Biochemist: The target is a DUF427 domain-containing protein from Flexivirga, possibly just one domain of it, and the binder is a 74-residue minibinder.

Target sequence: MNTPDGRVTAPNGVISIEPIGRTVRATLGGETVVDTADGIRLLEKDHEPVYYFPLADIPAHFLRPSQTHTVCPRKGQADYFDLVVGDAVISDAVWTYPEHYDDALDLAGYGSIYWDRMDAWYEDGRQITAPSHA

Starting binder: GSVDTPRERRNFRRGYRRLFAEALARGLSAEEIRRLIVEHGRFVHAPGDSPAEIAELRAVALEVLDEVARERAR

This is the structural model for those sequences.
């Protein structure tokens, strides 16, 4: 979406973020892993959209810090959490970028969840199968 | 892919040089780090990346590891 609807493009020119503008909810094992109206859609050249959420909107007791770190040349270094919900343990299921390169966007305080590891996703109460395009 | 421009390549290589130097300083061996890269898929965390792109990123990461390990062994 190229409207002035809050889209911000990084200095690198290949990453943009914008509000999803709808409430997004994800479930796993009968539990709600995230339910927030404050999600953002990250758009990256040649990639499908990815939803990011305030980390504070993921119940802290589901998150277990991981020692996994990776580098995205367009964002920065990623830190990871395992997702632990009842008996389910999904290693490195949630990632976050606490810092960013000078030519990237500030995503601190936000994280994303492996889409295919959740049982279901909903947008404004309607089940969806993929993040929406802008 | 994610390392298409000189800037992207620089950021990627610089980031992994830092990570590997820190891991070696904490006592991991280069062999242990290589196994984490190859066997555990630590660099496959980009939705939409093709297998070929993931393989390219892994190859560059392993090159950087070899460079850092050689520099440290001097």
């Amino acid at each position: 979406m190229n409207t002035p609807d809050g889209r911000v493009t990084a200095p690198n020119g290949v990453i943009s973020i914008e509000p999803i503008g709808r409430t997004v909810r994800a479930t796993l094992g009968g539990e709600t892993v995230v339910d927030t109206a404050d999600g953002i859609r990250l758009l990256e050249k040649d990639h499908e959209p990815v939803y990011y959420f305030p980390l504070a909107d993921i119940p802290a007791h589901f998150l277990r810090p991981s020692q996994t770190h990776t580098v995205c040349p367009r964002k920065g270094q990623a830190d990871y959490f395992d997702l632990v919900v009842g008996d389910a343990v999904i290693s490195d299921a949630v990632w976050t970028y606490p810092e960013h390169y000078d030519d990237a966007l500030d995503l601190a305080g936000y994280g994303s969840i492996y889409w295919d590891r959740m049982d279901a996703w909903y947008e404004d109460g309607r089940q969806i199968t993929a993040p929406s395009h802008a | 892919g994610s390392v298409d421009t000189p800037r992207e390549r620089r950021n990627f290589r610089r980031g992994y040089r830092r990570l590997f130097a820190e891991a070696l300083a904490r006592g991991l061996s280069a062999e242990e780090i290589r196994r984490l890269i190859v066997e555990h898929g630590r660099f496959v965390h980009a939705p939409g990346d093709s297998p070929a792109e993931i393989a390219e990123l892994r190859a560059v990461a392993l090159e950087v590891l070899d460079e850092v390990a050689r520099e440290r062994a001097r």

Where is the site?

Structural biologist: It spans strands and loops around the target's Val71, Pro73 and Arg74, with Tyr101 and Trp95 contributing aromatic surfaces. The binder meets it mainly with its first helix and a later loop. All structures and binding outcomes here are computed, not measured.

Biochemist: What happens with alanine in place of the binder's Gly15, asparagine in place of Asp49 and leucine in place of Glu53?

Structural biologist: That variant ranks far worse. In the starting design, Gly15 in the first helix grazes target Val71, while loop residue Asp49 hydrogen-bonds to target His47, which Glu53 in the third helix just reaches. Losing both acids may matter, but the variant has no reliable placement and the swaps can't be separated.

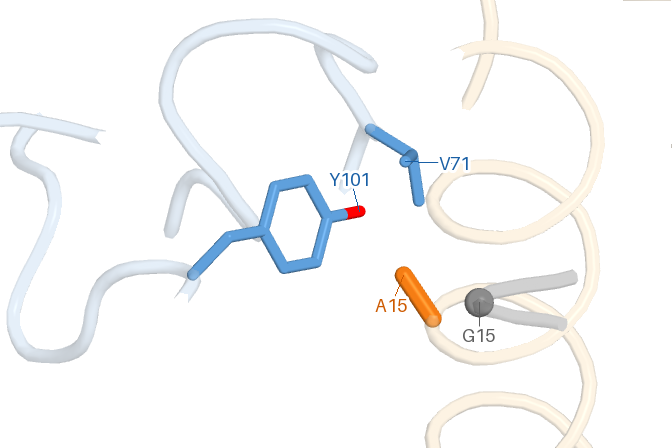
Alanine in place of Gly15 near target Val71 and Tyr101, with the old residue gray, the new orange and target residues blue. Dashes in these pictures mark polar contacts in a single prediction; the description keeps to bonds found in a majority of the models.

Biochemist: And serine in place of Val3, lysine in place of Arg42 and arginine in place of Glu53?

Structural biologist: Predicted binding is reduced. Val3 originally brushes target Pro73, and loop residue Arg42 lies against target Thr68 and hydrogen-bonds to it. Lysine keeps the charge but has different bonding geometry, while position 53 reverses charge. The new contacts are uncertain.

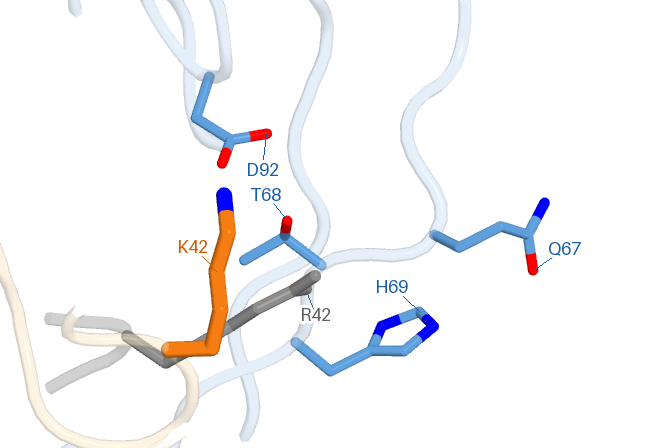
Lysine in place of Arg42, overlaid on the earlier pose, near target Gln67, Thr68 and His69.

Biochemist: How about asparagine in place of Arg42, leucine in place of Pro47 and leucine in place of Glu53?

Structural biologist: It underperforms badly in silico, with no dependable pose. The binder's Pro47 normally nestles against target Val50 and Trp95. Leucine is also hydrophobic but lacks the ring that stiffens the loop, one possible cause among these swaps.

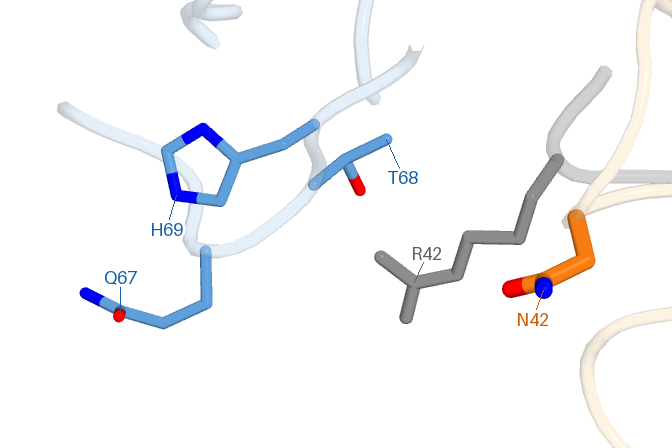
Asparagine in place of Arg42, overlaid on the earlier pose, beside target Gln67, Thr68 and His69.

Biochemist: In the first helix, what about methionine in place of Arg7, glutamine in place of Phe12 and phenylalanine in place of Tyr16?

Structural biologist: This is predicted to bind far worse, and its placement is unresolved. The swaps remove Arg7's salt bridge to target Asp103, Phe12's ring against target Pro73, and the Tyr16 hydroxyl, the likely donor in a hydrogen bond to target Val71's backbone. Any could contribute.

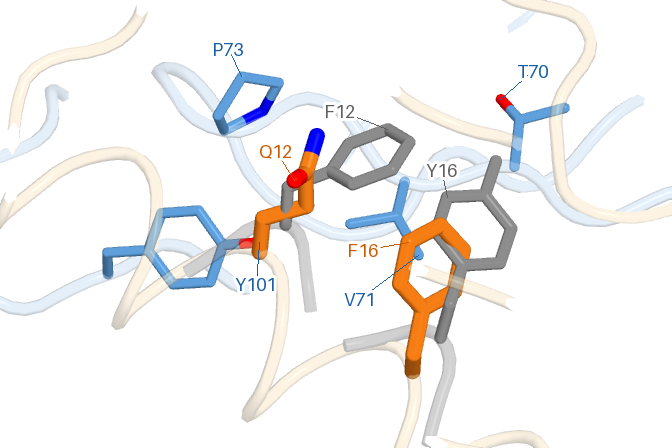
Phenylalanine in place of Tyr16 and glutamine in place of Phe12, with target Thr70, Val71, Pro73 and Tyr101.

Biochemist: What does glutamate in place of Ser2 do?

Structural biologist: It is expected to hurt. Ser2, in the binder's opening loop, rests against target Pro73. A larger, charged residue may fit poorly there, though no trustworthy pose shows this.

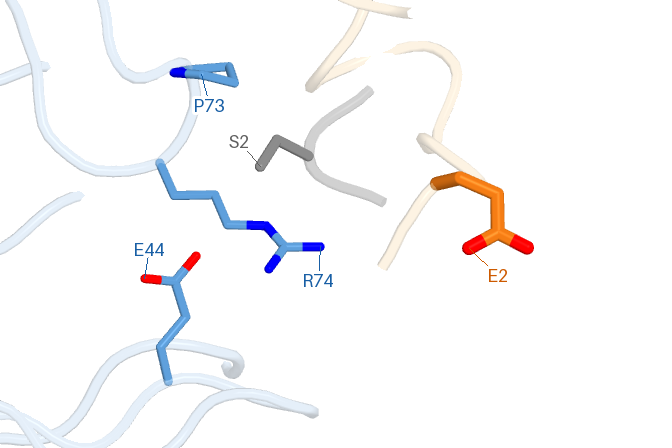
Glutamate in place of Ser2, overlaid on the earlier pose, near target Glu44, Pro73 and Arg74.

Biochemist: And aspartate in place of Glu8, in the first helix?

Structural biologist: It ranks far worse. Glu8 lies along target Pro73 and Arg74 and forms a salt bridge with the arginine. Aspartate has the same charge but is one carbon shorter, so I suspect reach matters, although its position is uncertain.

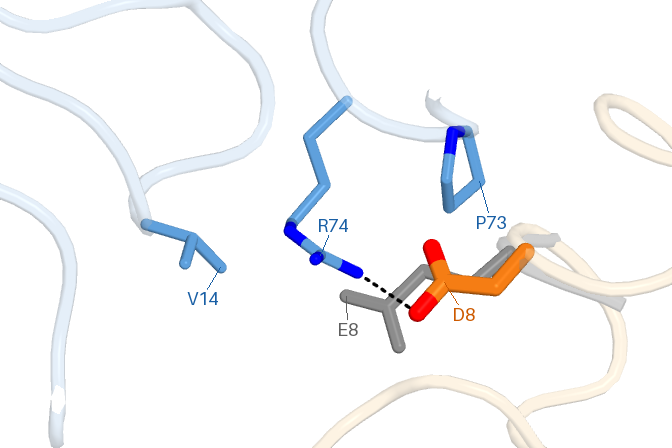
Aspartate in place of Glu8, with target Val14, Pro73 and Arg74.

Biochemist: Take phenylalanine in place of Tyr16, alanine in place of Leu19 and asparagine in place of His45.

Structural biologist: Predicted binding is greatly reduced, and no clear pose emerges. Leu19 originally covers target His69, Val71 and Gln77, while loop residue His45 touches and hydrogen-bonds to target Tyr114. Smaller side chains probably give up surface, and Tyr16's hydroxyl goes too.

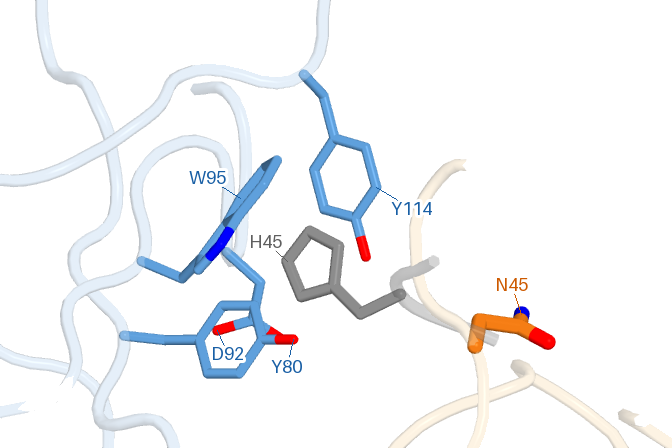
Asparagine in place of His45, with target Tyr80, Asp92, Trp95 and Tyr114.

Biochemist: What of threonine in place of Glu8, threonine in place of Ala46 and glutamate in place of Asp66?

Structural biologist: That variant underperforms in silico. Neither Ala46 in the loop nor Asp66 in the third helix has a steady target contact beforehand. The acid lost opposite target Arg74 is therefore the natural suspect, though the variant can't be placed reliably.

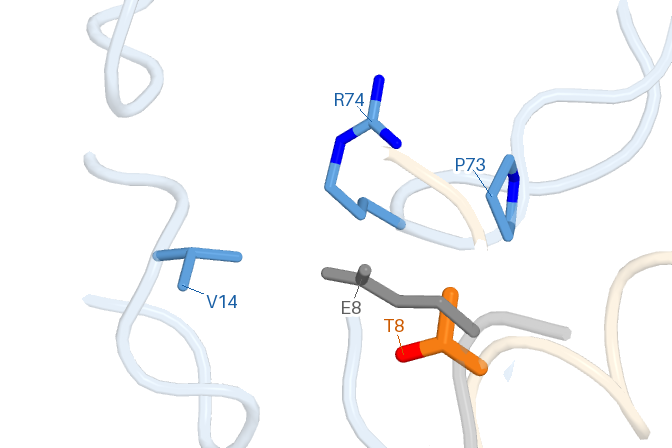
Threonine in place of Glu8, near target Val14, Pro73 and Arg74.

Biochemist: And isoleucine in place of Phe12?

Structural biologist: It ranks better and becomes the current lead. Phenylalanine leans on target Pro73, whereas isoleucine also meets target Val71 and Cys72, so a compact, branched side chain seems to suit this nonpolar patch. The binder's Arg18 gains a salt bridge to target Glu99. However, Ser2 leaves target Pro73, and Tyr16 loses its contact with target Thr70 and its bond to target Val71's backbone.

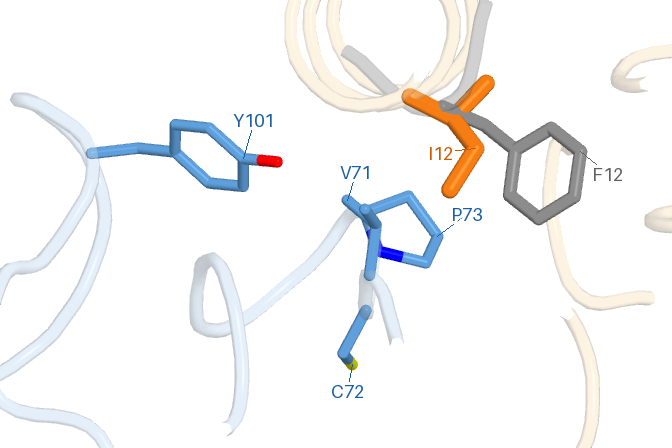
Isoleucine in place of Phe12, with target Val71, Cys72, Pro73 and Tyr101.

Biochemist: On that lead, what does leucine in place of Gly15 give?

Structural biologist: It is predicted to bind far worse. Leucine reaches target Val71, Gly76 and Tyr101, and Arg18 gains a hydrogen bond to target Gln77. But the binder's Asp4 loses a salt bridge to target Arg74, Glu8 no longer lies against that arginine, and Asn11 loses its bond to target Pro73's backbone. In this setting, the bulk may shift the helix unfavorably.

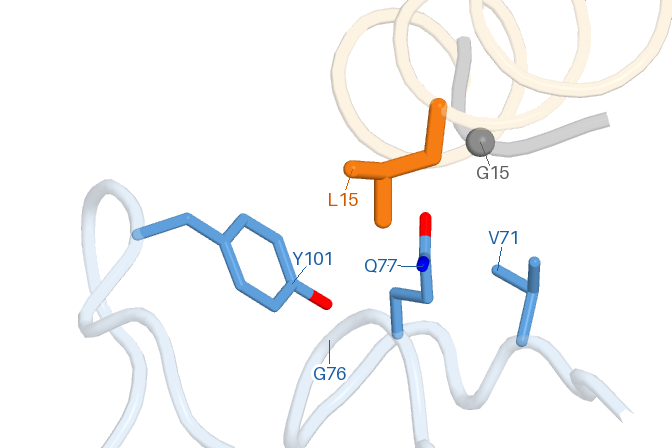
Leucine in place of Gly15, with target Val71, Gly76, Gln77 and Tyr101.

Biochemist: What about threonine in place of Glu8 by itself?

Structural biologist: It ranks far below the current lead, with no convincing pose. Short, neutral threonine cannot make the salt bridge to target Arg74, and this time no other swap shares the blame.

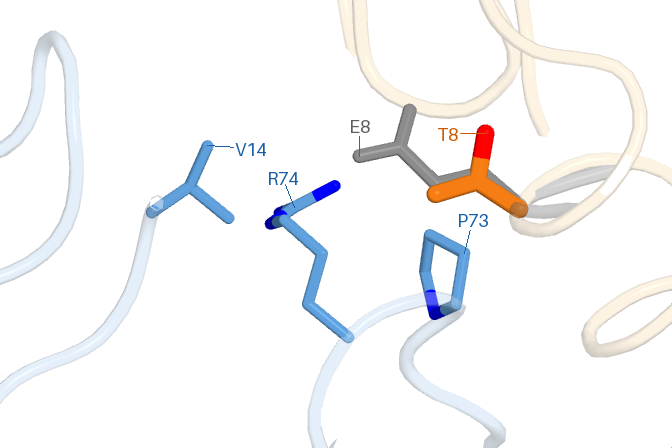
Threonine in place of Glu8, with target Val14, Pro73 and Arg74.

Biochemist: And aspartate in place of Glu8, now with Ile12 present?

Structural biologist: Again, predicted binding is sharply reduced. Aspartate still touches target Pro73 but loses target Arg74, as does the binder's Asp4. A new hydrogen bond from Arg7 to target Pro73's backbone evidently doesn't compensate. Position 8 seems to need both charge and length.

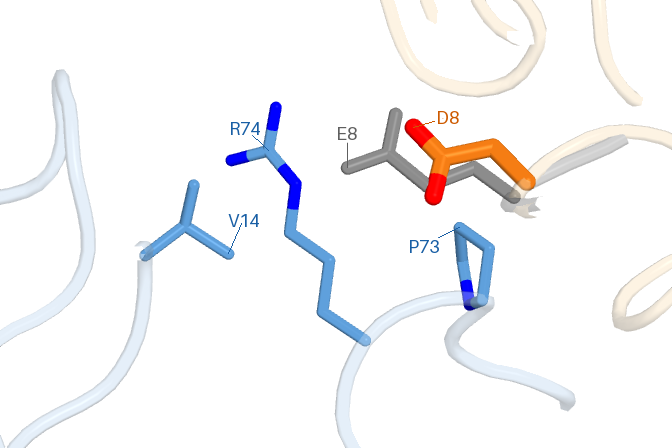
Aspartate in place of Glu8, beside target Val14, Pro73 and Arg74.

Biochemist: How does tyrosine in place of Gly1 fare?

Structural biologist: It ranks worse. Gly1 makes a backbone hydrogen bond with target Arg74, whereas tyrosine finds no lasting contact. Glycine's flexibility may let the chain's tip approach.

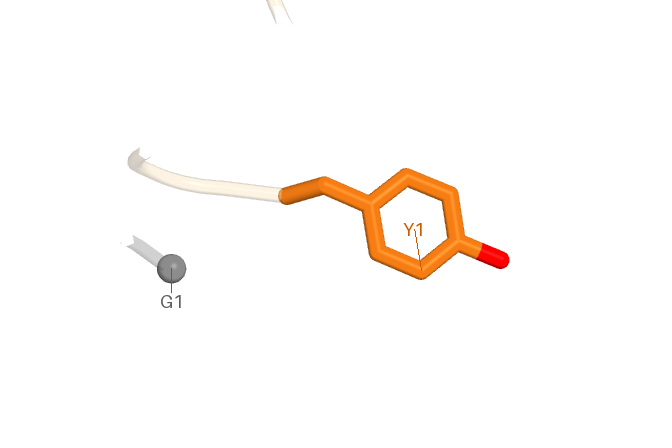
Tyrosine in place of Gly1, with the old binder overlaid on the new pose and no target residue close enough to draw.

Biochemist: Consider methionine in place of Arg42, tyrosine in place of Phe43 and glutamate in place of Leu57.

Structural biologist: Together they are expected to hurt substantially. In the current lead, Arg42 skims target Gln67 and Thr68, Phe43 skims target His69 through Val71, and Leu57 in the third helix grazes target Pro73. Such light contacts don't explain the drop, and the variant's pose is unreliable.

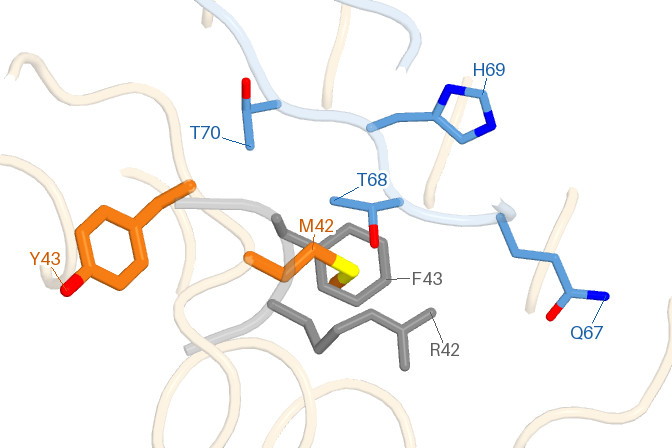
Methionine in place of Arg42 and tyrosine in place of Phe43, overlaid on the earlier pose, near target Gln67, Thr68, His69 and Thr70.

Biochemist: And proline in place of Phe43?

Structural biologist: It underperforms the current lead in silico. The light contact shifts from target His69 through Val71 to target Thr68 through Thr70. Ser2 gains a backbone bond to target Arg74, but Asp4 loses its bridge there and Asn11 slips off target Pro73. Proline restricts the backbone and lacks an amide hydrogen, which may be awkward beside a target strand.

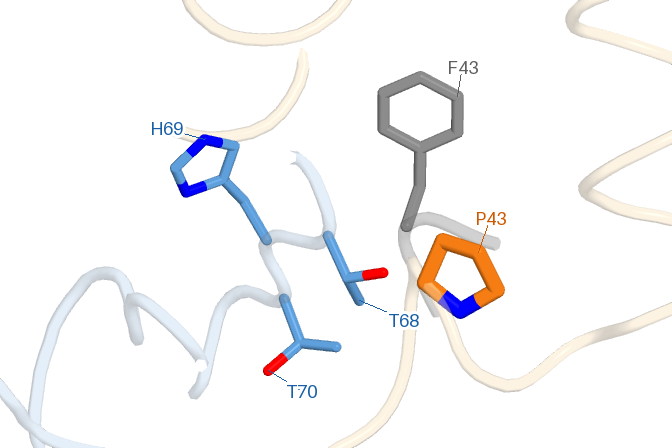
Proline in place of Phe43, with target Thr68, His69 and Thr70.

Biochemist: What about leucine in place of Gly15, asparagine in place of Gly48 and alanine in place of Asp49?

Structural biologist: This ranks far better and becomes the current lead. Leu15 fits against target Val71, Gly76, Gln77 and Tyr101. Asn48 lightly touches target His47, Val50 and Trp95, where glycine grazes only the histidine, and Ala49 gives up aspartate's bond to it. Phe43 gains a backbone-to-backbone hydrogen bond with target Val71, Ala46 meets target Cys72, and Arg18 bonds to target Gln77. Meanwhile, Asp4 loses target Arg74 and Asn11 loses target Pro73.

Since leucine alone ranks far worse, the loop swaps apparently let the binder settle in a way that accommodates it. Neither is tested separately.

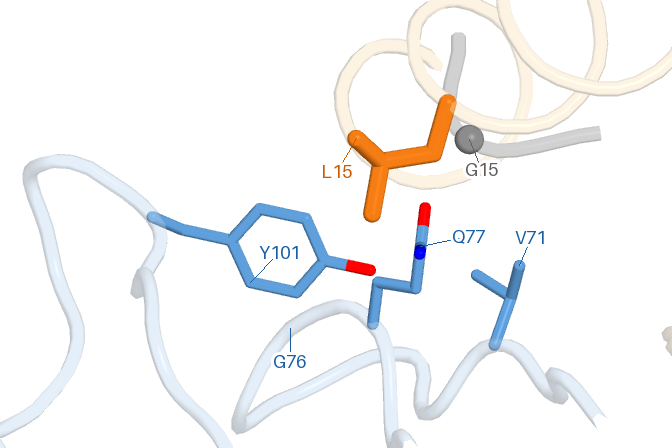
Leucine in place of Gly15, among target Val71, Gly76, Gln77 and Tyr101.

Biochemist: From there, what does glycine in place of Glu53 do?

Structural biologist: Predicted binding falls steeply. Glu53 now hydrogen-bonds to target His47 and forms a salt bridge with target Arg74, despite the like charge of target Glu44 nearby. Glycine keeps no steady contact and may loosen the helix. Asp4 regains its bridge, but Phe43, Ala46 and Pro47 lose contacts with target Val71, Cys72 and Ala78, respectively, suggesting that Glu53 helps hold the loop in position.

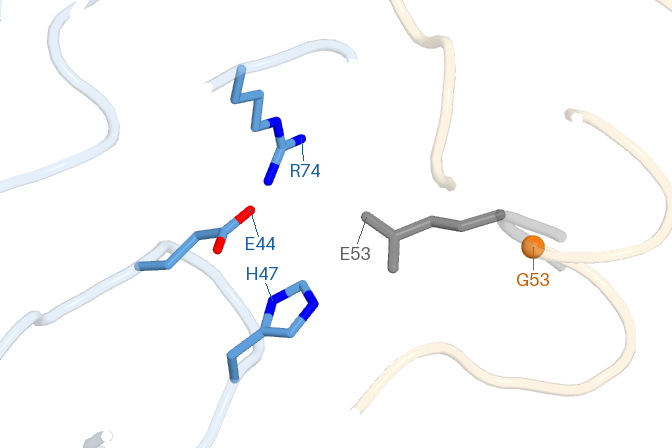
Glycine in place of Glu53, with target Glu44, His47 and Arg74.

Biochemist: And serine in place of Leu19, asparagine in place of Val44 and serine in place of Glu53?

Structural biologist: It is predicted to bind much worse. In the current lead, Leu19 sits against target His69 and Gln77, and loop residue Val44 brushes target Thr70. Both turn polar while Glu53's charge disappears. Without a credible pose, I can't apportion the loss.

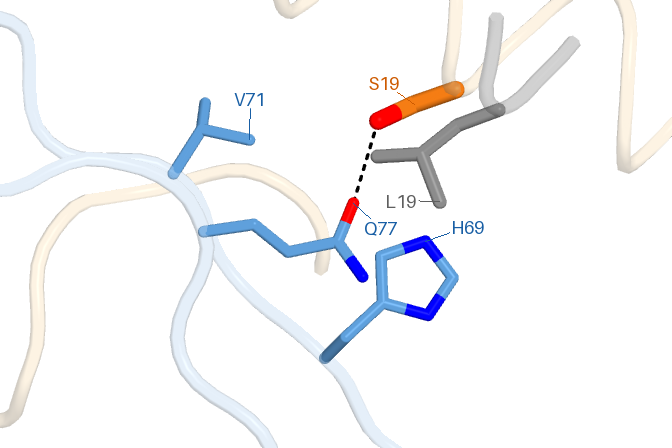
Serine in place of Leu19, with target His69, Val71 and Gln77.

Biochemist: Which design comes out best overall?

Structural biologist: The one carrying Ile12, Leu15, Asn48 and Ala49. It ranks far better than the start, and its interface is predicted with confidence.

Final binder: GSVDTPRERRNIRRLYRRLFAEALARGLSAEEIRRLIVEHGRFVHAPNASPAEIAELRAVALEVLDEVARERAR

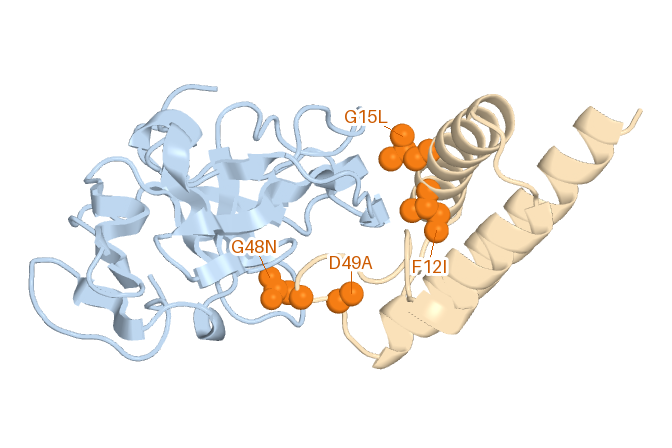
The final complex, with the target pale blue, the binder pale orange and side chains that differ from the start as orange spheres.

Biochemist: So what does this target want from a binder?

Structural biologist: The predictions favor long acidic side chains at binder positions 8 and 53, both pairing with target Arg74. They favor branched, nonpolar isoleucine at 12 against target Val71 and Pro73, and leucine at 15 against target Val71 and Tyr101, though only alongside the loop swaps at 48 and 49.

In the final model, Tyr16 and Leu19 extend the helix's contact, Arg18 pairs with target Glu99, Phe43's backbone bonds to target His69 and Val71, and Pro47 lies against target Ala78, Tyr80 and Trp95. The predictions argue against shortening or neutralizing Glu8, removing Glu53's side chain, and putting proline at 43, tyrosine at 1 or glutamate at 2.